Researcher: The target is the FAS1 domain of mouse Stabilin-1: NGKLLDVLAATANFSTFYGMLLGYANATQRGLEFMDFLEDELTYKTLFVPVNKGFVDNMTLSGPDLELHASNATFLSINASRGTLLPAHSGLSLFISDTGPDNTSLVPLAPGAVVVSHVIVWDIMAFNGIIHALASPL

The starting design is a 64-residue minibinder: MKHNFTEKEVKEILDELKKYLPKVLQEAVDEIKELDYDEALEALEVILEEMPEAGKKVLKKLNQ

Modelled complex:
Amino acid sequence: NGKLLDVLAATANFSTFYGMLLGYANATQRGLEFMDFLEDELTYKTLFVPVNKGFVDNMTLSGPDLELHASNATFLSINASRGTLLPAHSGLSLFISDTGPDNTSLVPLAPGAVVVSHVIVWDIMAFNGIIHALASPL
Amino acid sequence: MKHNFTEKEVKEILDELKKYLPKVLQEAVDEIKELDYDEALEALEVILEEMPEAGKKVLKKLNQ
Repeated sequence: NGKLLDVLAATANFSTFYGMLLGYANATQRGLEFMDFLEDELTYKTLFVPVNKGFVDNMTLSGPDLELHASNATFLSINASRGTLLPAHSGLSLFISDTGPDNTSLVPLAPGAVVVSHVIVWDIMAFNGIIHALASPL
Repeated sequence: MKHNFTEKEVKEILDELKKYLPKVLQEAVDEIKELDYDEALEALEVILEEMPEAGKKVLKKLNQ
């Protein structure tokens, strides 16, 4: 089991999101700092990763939208309950919507919120954090 | 800054906020209204902090 970025690099179904992270890191200082956060072995963080199929119509994510997918908090499936607020790396909060078994969604509490995304695979463990796969981007 | 809203006030503020929120957040607000008071208040405080202009309009309207 590798680090978060090793898991992203090795998982074909995460390649679109991973490519966007690399592009962000190469293009901006903020992106490089976000990559450093994800690489840091002294912290245990949470990353929500949309699967490739969720990126419709050649959709791309801005830097702040990419950072919305990460949290410095540890968030496991056993901690998921309706009403939990999770701080995102972007500075916004994610509201956990849970309307039943296998129906947990993330809702950004932000003025531009347009889409909710469902967790489809929970608790993909890495050395320095945890990945939850999303059906579509936040 | 935390507020001393009653449970009734929290629900009234959330109902009025829905008028200024995108549909995705309107649905989340409906879920927030069903939470225990402490959790609903916490979520409301986050919304007011993140959307201060909408919050200002709503609080002014409900106080008038």

What is the site like?

Modeller: It spans target strands bearing Leu85, Leu92, Phe95 and Val107, a loop with Ser81 and Arg82, and another running on from Leu109. The starting binder has no reliable placement on the target. All structures and outcomes here are computed predictions, not assay measurements.

Researcher: Each mutant is compared with the reference, the best design so far. What does glutamine in place of Glu50, in binder helix 3, do?

Modeller: The ranking is essentially unchanged. The neutral side chain rests against target Leu92, but that brings no clear advantage, and the starting design remains the reference.

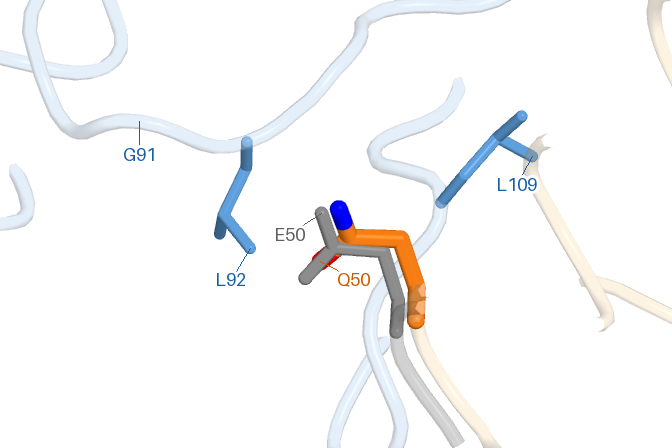
Glutamine replacing Glu50 near target Gly91, Leu92 and Leu109, with the old side chain gray, the new one orange and target residues blue. These views use one predicted model apiece and draw its polar contacts as dashes; a bond that most other predictions lack is treated as absent in the text.

Researcher: And tryptophan in place of Ala28, in helix 2?

Modeller: This mutant underperforms in silico. Its placement is as uncertain as before, so no contacts explain the drop.

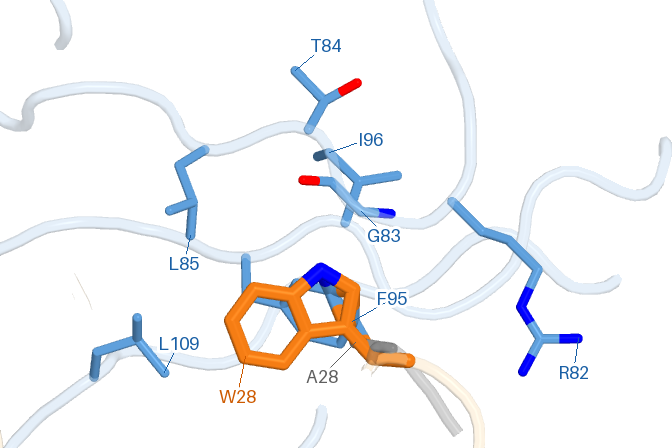
Tryptophan replacing Ala28, with the old binder overlaid on the new pose, near target Leu85, Phe95 and Leu109.

Researcher: Phenylalanine in place of Ala28?

Modeller: It ranks about level with the reference. This smaller aromatic ring also leaves the binder without a dependable pose.

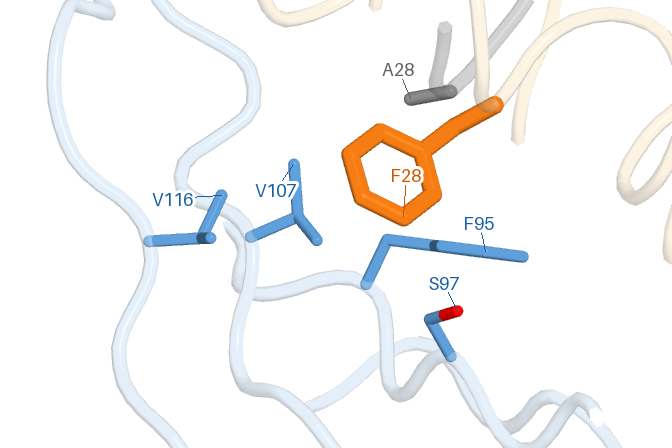
Phenylalanine replacing Ala28, with target Phe95, Ser97, Val107 and Val116.

Researcher: What about phenylalanine in place of Glu31, on the same helix?

Modeller: That is predicted to impair binding. A hydrophobic ring replaces a charge, but with neither pose trustworthy, the cause is unclear.

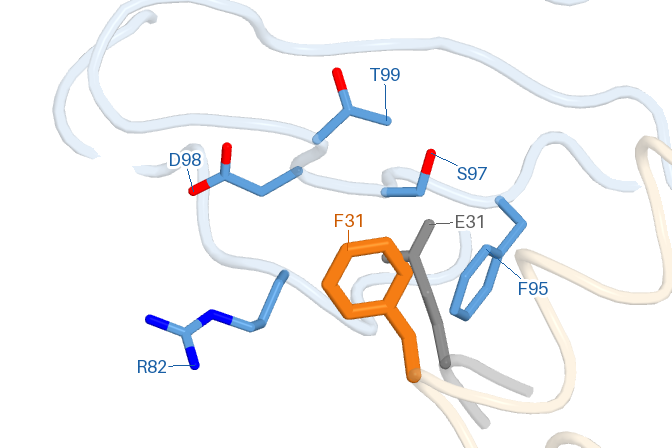
Phenylalanine replacing Glu31, with target Arg82, Phe95 and Ser97.

Researcher: Valine in place of Ala28?

Modeller: The modelled interaction gets stronger. The binder now has a defined position, with Val28 against target Phe95 and Val107. A compact branched side chain probably fits this hydrophobic patch better than short alanine or a bulky ring. This mutant becomes the reference.

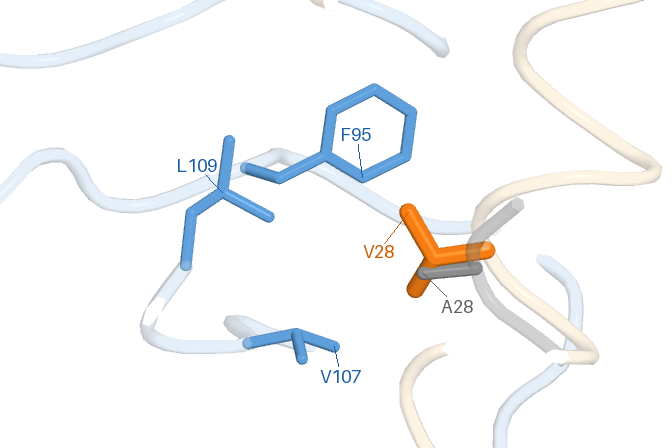
Valine replacing Ala28, with target Phe95, Val107 and Leu109.

Researcher: How does phenylalanine in place of Met51, in the loop after helix 3, fare?

Modeller: It outperforms the reference in silico and is carried forward. Like methionine, it lies against target Ala110 and Pro111, and aromatic rings often sit well on proline. Binder Val24 also gains target Ala113 and Val115, while Val46 reaches target Ser93, so the rigid ring may help seat the whole binder.

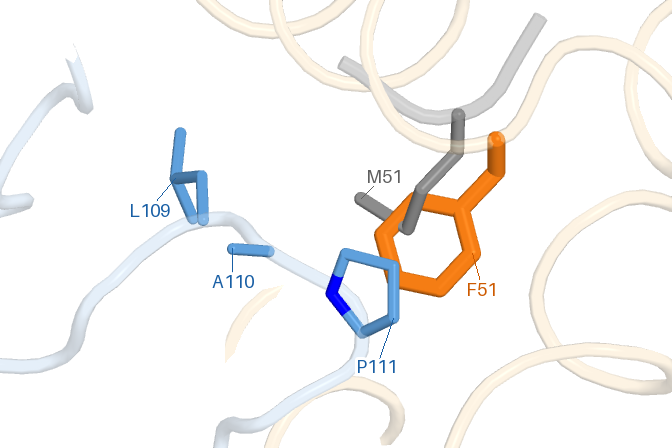
Phenylalanine replacing Met51, with target Leu109, Ala110 and Pro111.

Researcher: Take leucine in place of both Val24 and Val28, with valine in place of Leu35.

Modeller: The combination ranks lower. In helix 2, Leu24 trades target Val115 for Val107 and Val116, and Leu28 keeps the same partners. The shorter loop residue Val35 still meets target Arg82 and Gly83 but loses Phe95. That loss may matter, although binder Ala43 now reaches Phe95 and Glu39 reaches Gly83. No single mutation can be blamed.

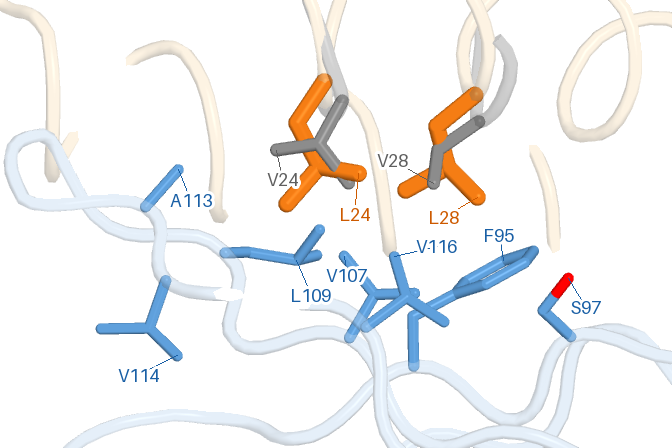
Leucines replacing Val24 and Val28, with target Phe95, Val107, Val114 and Val116.

Researcher: Methionine in place of Leu25, arginine in place of Glu42 and tyrosine in place of Phe51?

Modeller: Predicted binding is far weaker. Met25 keeps target Leu109 but loses Ala113, and Arg42 only grazes target Leu85, where glutamate fitted closely. Binder Val24 and Val46 lose contacts too. Tyr51 adds a hydrogen bond to the backbone of target Ala110, but looser packing overall seems to outweigh it.

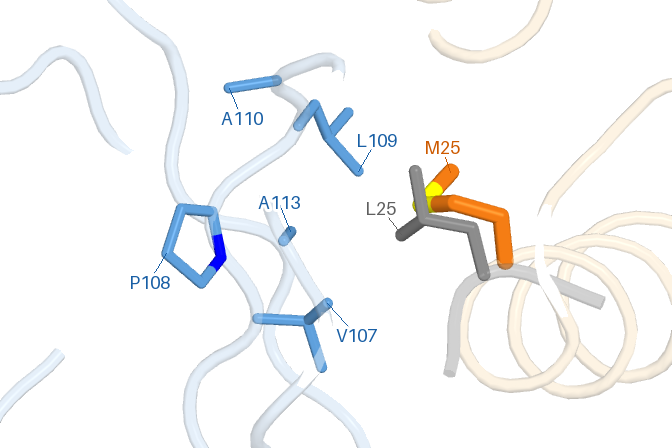
Methionine replacing Leu25, with target Pro108, Leu109 and Ala113.

Researcher: Threonine in place of Glu31, serine in place of Val46 and isoleucine in place of Phe51?

Modeller: This mutant ranks much lower. Glu31 hydrogen-bonds to target Ser97 and the Asp98 backbone, and the shorter threonine makes neither bond. Val46 fits against target Ser93 and Leu109, whereas serine only brushes Leu85 and Leu109. Either loss could contribute, even though Ile51 adds target Leu109 and binder Glu50 now hydrogen-bonds to Ser93.

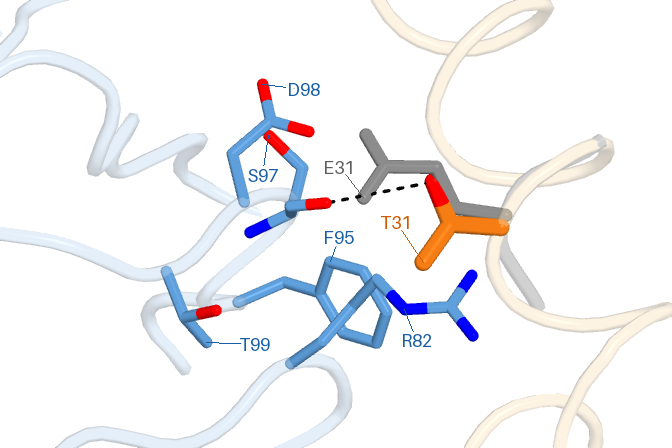
Threonine replacing Glu31, with target Arg82, Phe95, Ser97 and Asp98.

Researcher: Tryptophan in place of Leu35, serine in place of Val46 and methionine in place of Phe51?

Modeller: It underperforms badly in silico, and the binder no longer has a credible placement. Tryptophan may be too large for leucine's spot by target Arg82, Gly83 and Phe95. But serine also removes hydrophobic bulk and methionine undoes an earlier gain, so the causes cannot be separated.

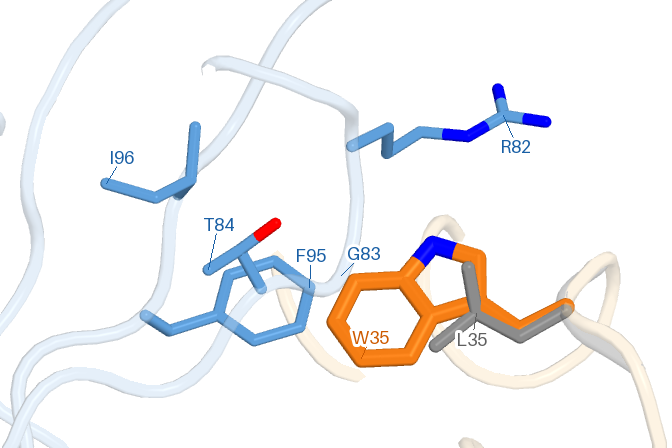
Tryptophan replacing Leu35, overlaid on the earlier design's pose, with target Arg82, Gly83 and Phe95.

Researcher: What happens with lysine in place of Glu39, in helix 3?

Modeller: It is predicted to improve binding. Glutamate has no lasting contact with the target, while lysine hydrogen-bonds to target Ser81 and the Arg82 backbone and lies along Gly83. Its long chain and terminal amine apparently reach oxygens that glutamate cannot donate a hydrogen bond to. Lys39 joins Val28 and Phe51 in the reference.

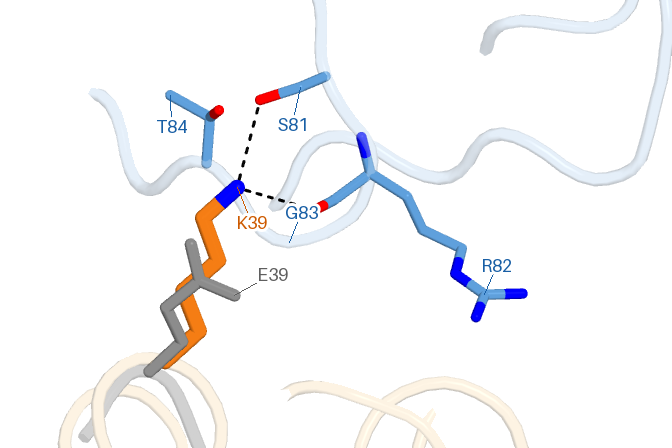
Lysine replacing Glu39, with target Ser81, Arg82 and Gly83.

Researcher: Threonine in place of Ala43, a turn further along?

Modeller: The modelled interaction gets weaker. Alanine just skims target Leu85 and Leu109, while threonine presses on Leu85 and Phe95. However, Lys39 loses its bond to target Ser81, and binder Val24 and Leu25 each lose a contact, suggesting that the added bulk shifts the binder.

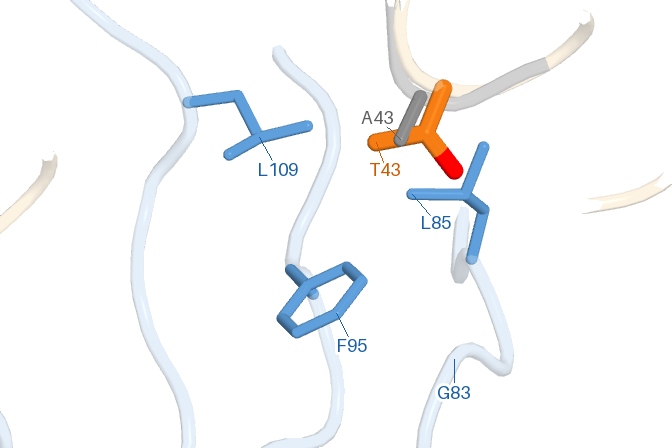
Threonine replacing Ala43, with target Leu85, Phe95 and Leu109.

Researcher: And glutamine in place of Glu50 on this reference?

Modeller: The rank again holds about steady. Glutamate lightly touches target Leu92 and the Leu109 to Pro111 stretch, and glutamine settles against Ala110. The reference stays.

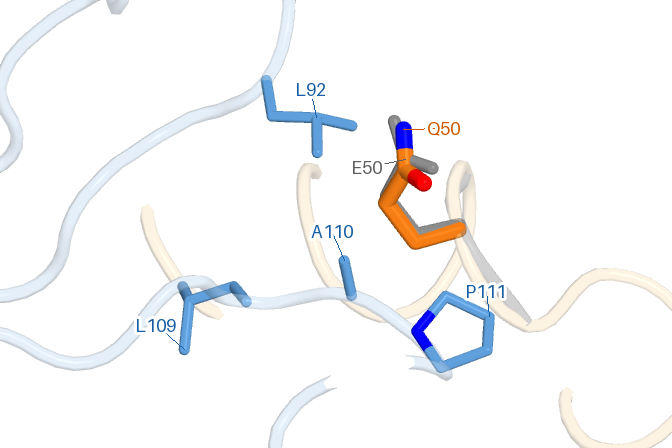
Glutamine replacing Glu50, with target Leu92, Leu109, Ala110 and Pro111.

Researcher: Isoleucine in place of Leu25?

Modeller: It ranks lower. Both isomers contact target Leu109 and Ala113, and binder Pro22 and Val24 even gain partners, so the contacts do not account for the result.

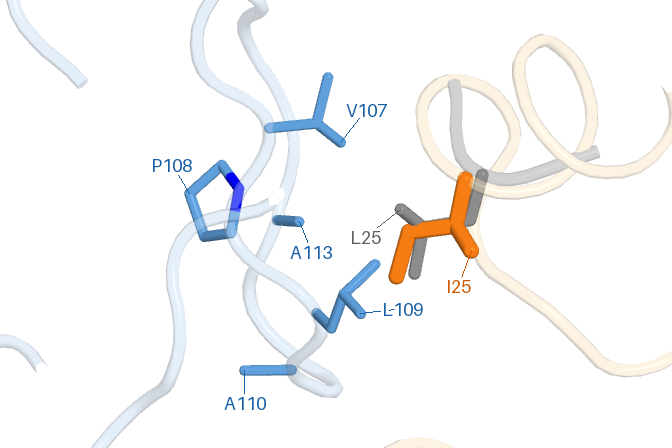
Isoleucine replacing Leu25, with target Pro108, Leu109 and Ala113.

Researcher: Valine in place of Ala43?

Modeller: This is predicted to impair binding. Like threonine, valine meets target Leu85 and Phe95, and now Lys39 loses its bonds to both Ser81 and Arg82, while Leu25 leaves Ala113. Since polar and nonpolar replacements behave alike, their branched bulk is the likely problem.

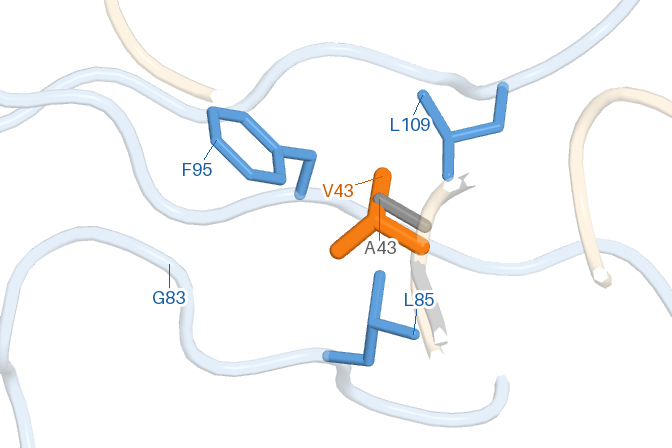
Valine replacing Ala43, with target Leu85, Phe95 and Leu109.

Researcher: Serine in place of Lys39?

Modeller: The mutant underperforms in silico. Lysine's links to target Ser81, Arg82 and Gly83 vanish, with nothing stable replacing them. Serine can donate a hydrogen bond but is presumably too short here.

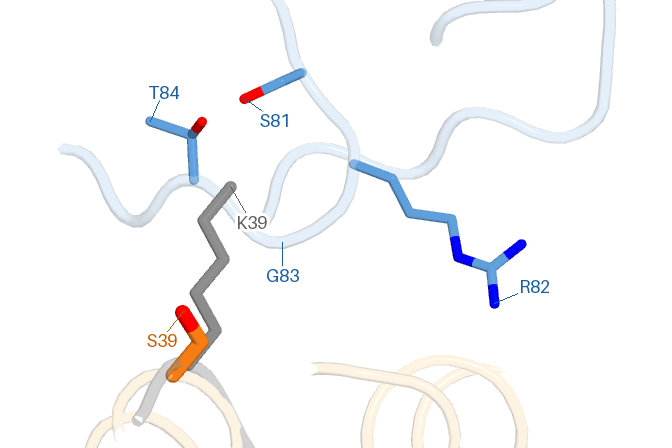
Serine replacing Lys39, with target Ser81, Arg82 and Gly83.

Researcher: Aspartate in place of Pro22, histidine in place of Leu25 and glutamine in place of Glu50?

Modeller: Together they outperform the reference in silico, and all are kept. His25 retains target Leu109, swaps Ala113 for Val114 and hydrogen-bonds to the Pro108 backbone, which leucine's side chain cannot do. Gln50 lies against target Leu92 and Leu109, while Asp22, like proline, stays at the fringe of the interface. Binder Val46 gains Leu85, and Ile47 and Phe51 gain Leu109, although Val24 loses its hold on the target loop. The histidine bond is a plausible contributor, but no mutant isolates it.

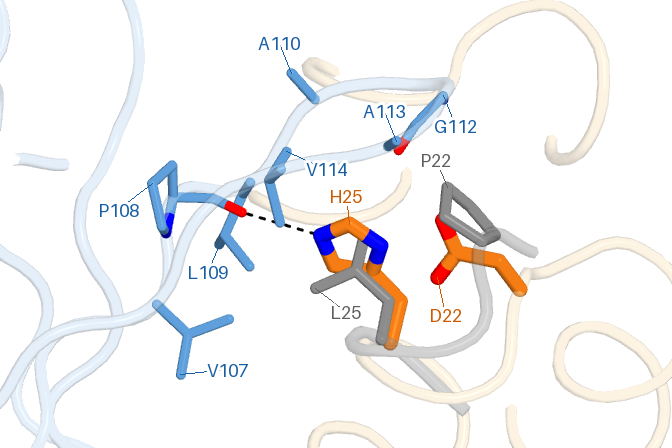
Histidine replacing Leu25 and aspartate replacing Pro22, with target Pro108, Leu109, Gly112 and Val114.

Researcher: Proline in place of Lys23, at the start of helix 2?

Modeller: The modelled interaction gets weaker. Neither residue keeps contact with the target, so the effect is probably indirect, through proline's constraint on the backbone. Binder Asp22 and Val24 gain contacts, but His25 loses target Val114, Ile47 loses Leu109 and Gln50 loses Leu92.

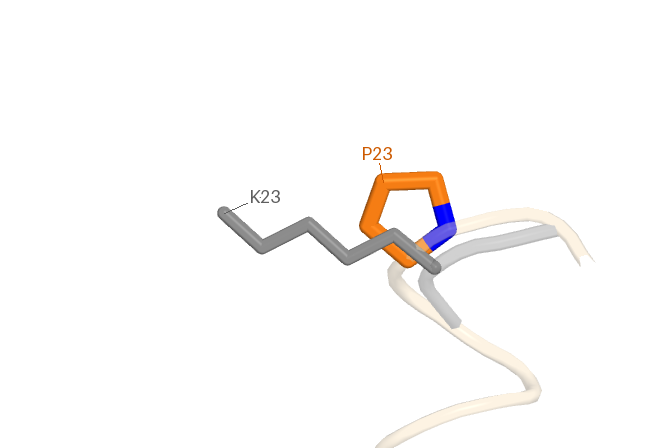
Proline replacing Lys23, with no target residue close enough to be drawn.

Researcher: Which design is best overall?

Modeller: The one carrying Asp22, His25, Val28, Lys39, Gln50 and Phe51. It ranks far above the start and has a confidently predicted interface.

Its sequence is: MKHNFTEKEVKEILDELKKYLDKVHQEVVDEIKELDYDKALEALEVILEQFPEAGKKVLKKLNQ

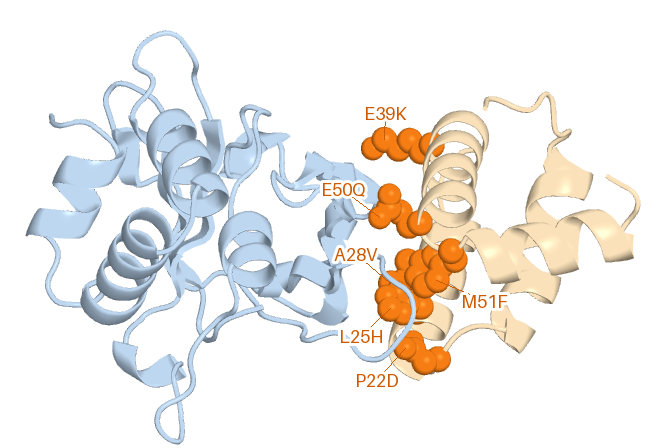
The final complex, with the target pale blue, the binder pale orange and side chains that differ from the start as orange spheres.

Researcher: So what does this target want from a binder?

Modeller: The predictions favor closely fitted hydrophobic side chains over two areas. Target Phe95 and Val107 take a compact valine at binder position 28, with Ile32 also on Phe95 and Leu35 at Gly83. Around target Leu85, Leu92 and Leu109 to Pro111 sit binder Val46, Ile47, Gln50 and Phe51, where the ring ranks above methionine.

Polar groups with enough reach complement this: Glu31 bonds to target Ser97, and His25 to the Pro108 backbone. Position 39 favors lysine over glutamate or serine, though its contacts are not among those defining the final interface.

The predictions argue against aromatic bulk at 28, branched residues at 43, isoleucine at 25 and proline at 23. Shortening 31, 35 or 46 also looks unfavorable, but that evidence comes only from combined mutations. Above all, they discourage gaining a local contact at the expense of the fit elsewhere.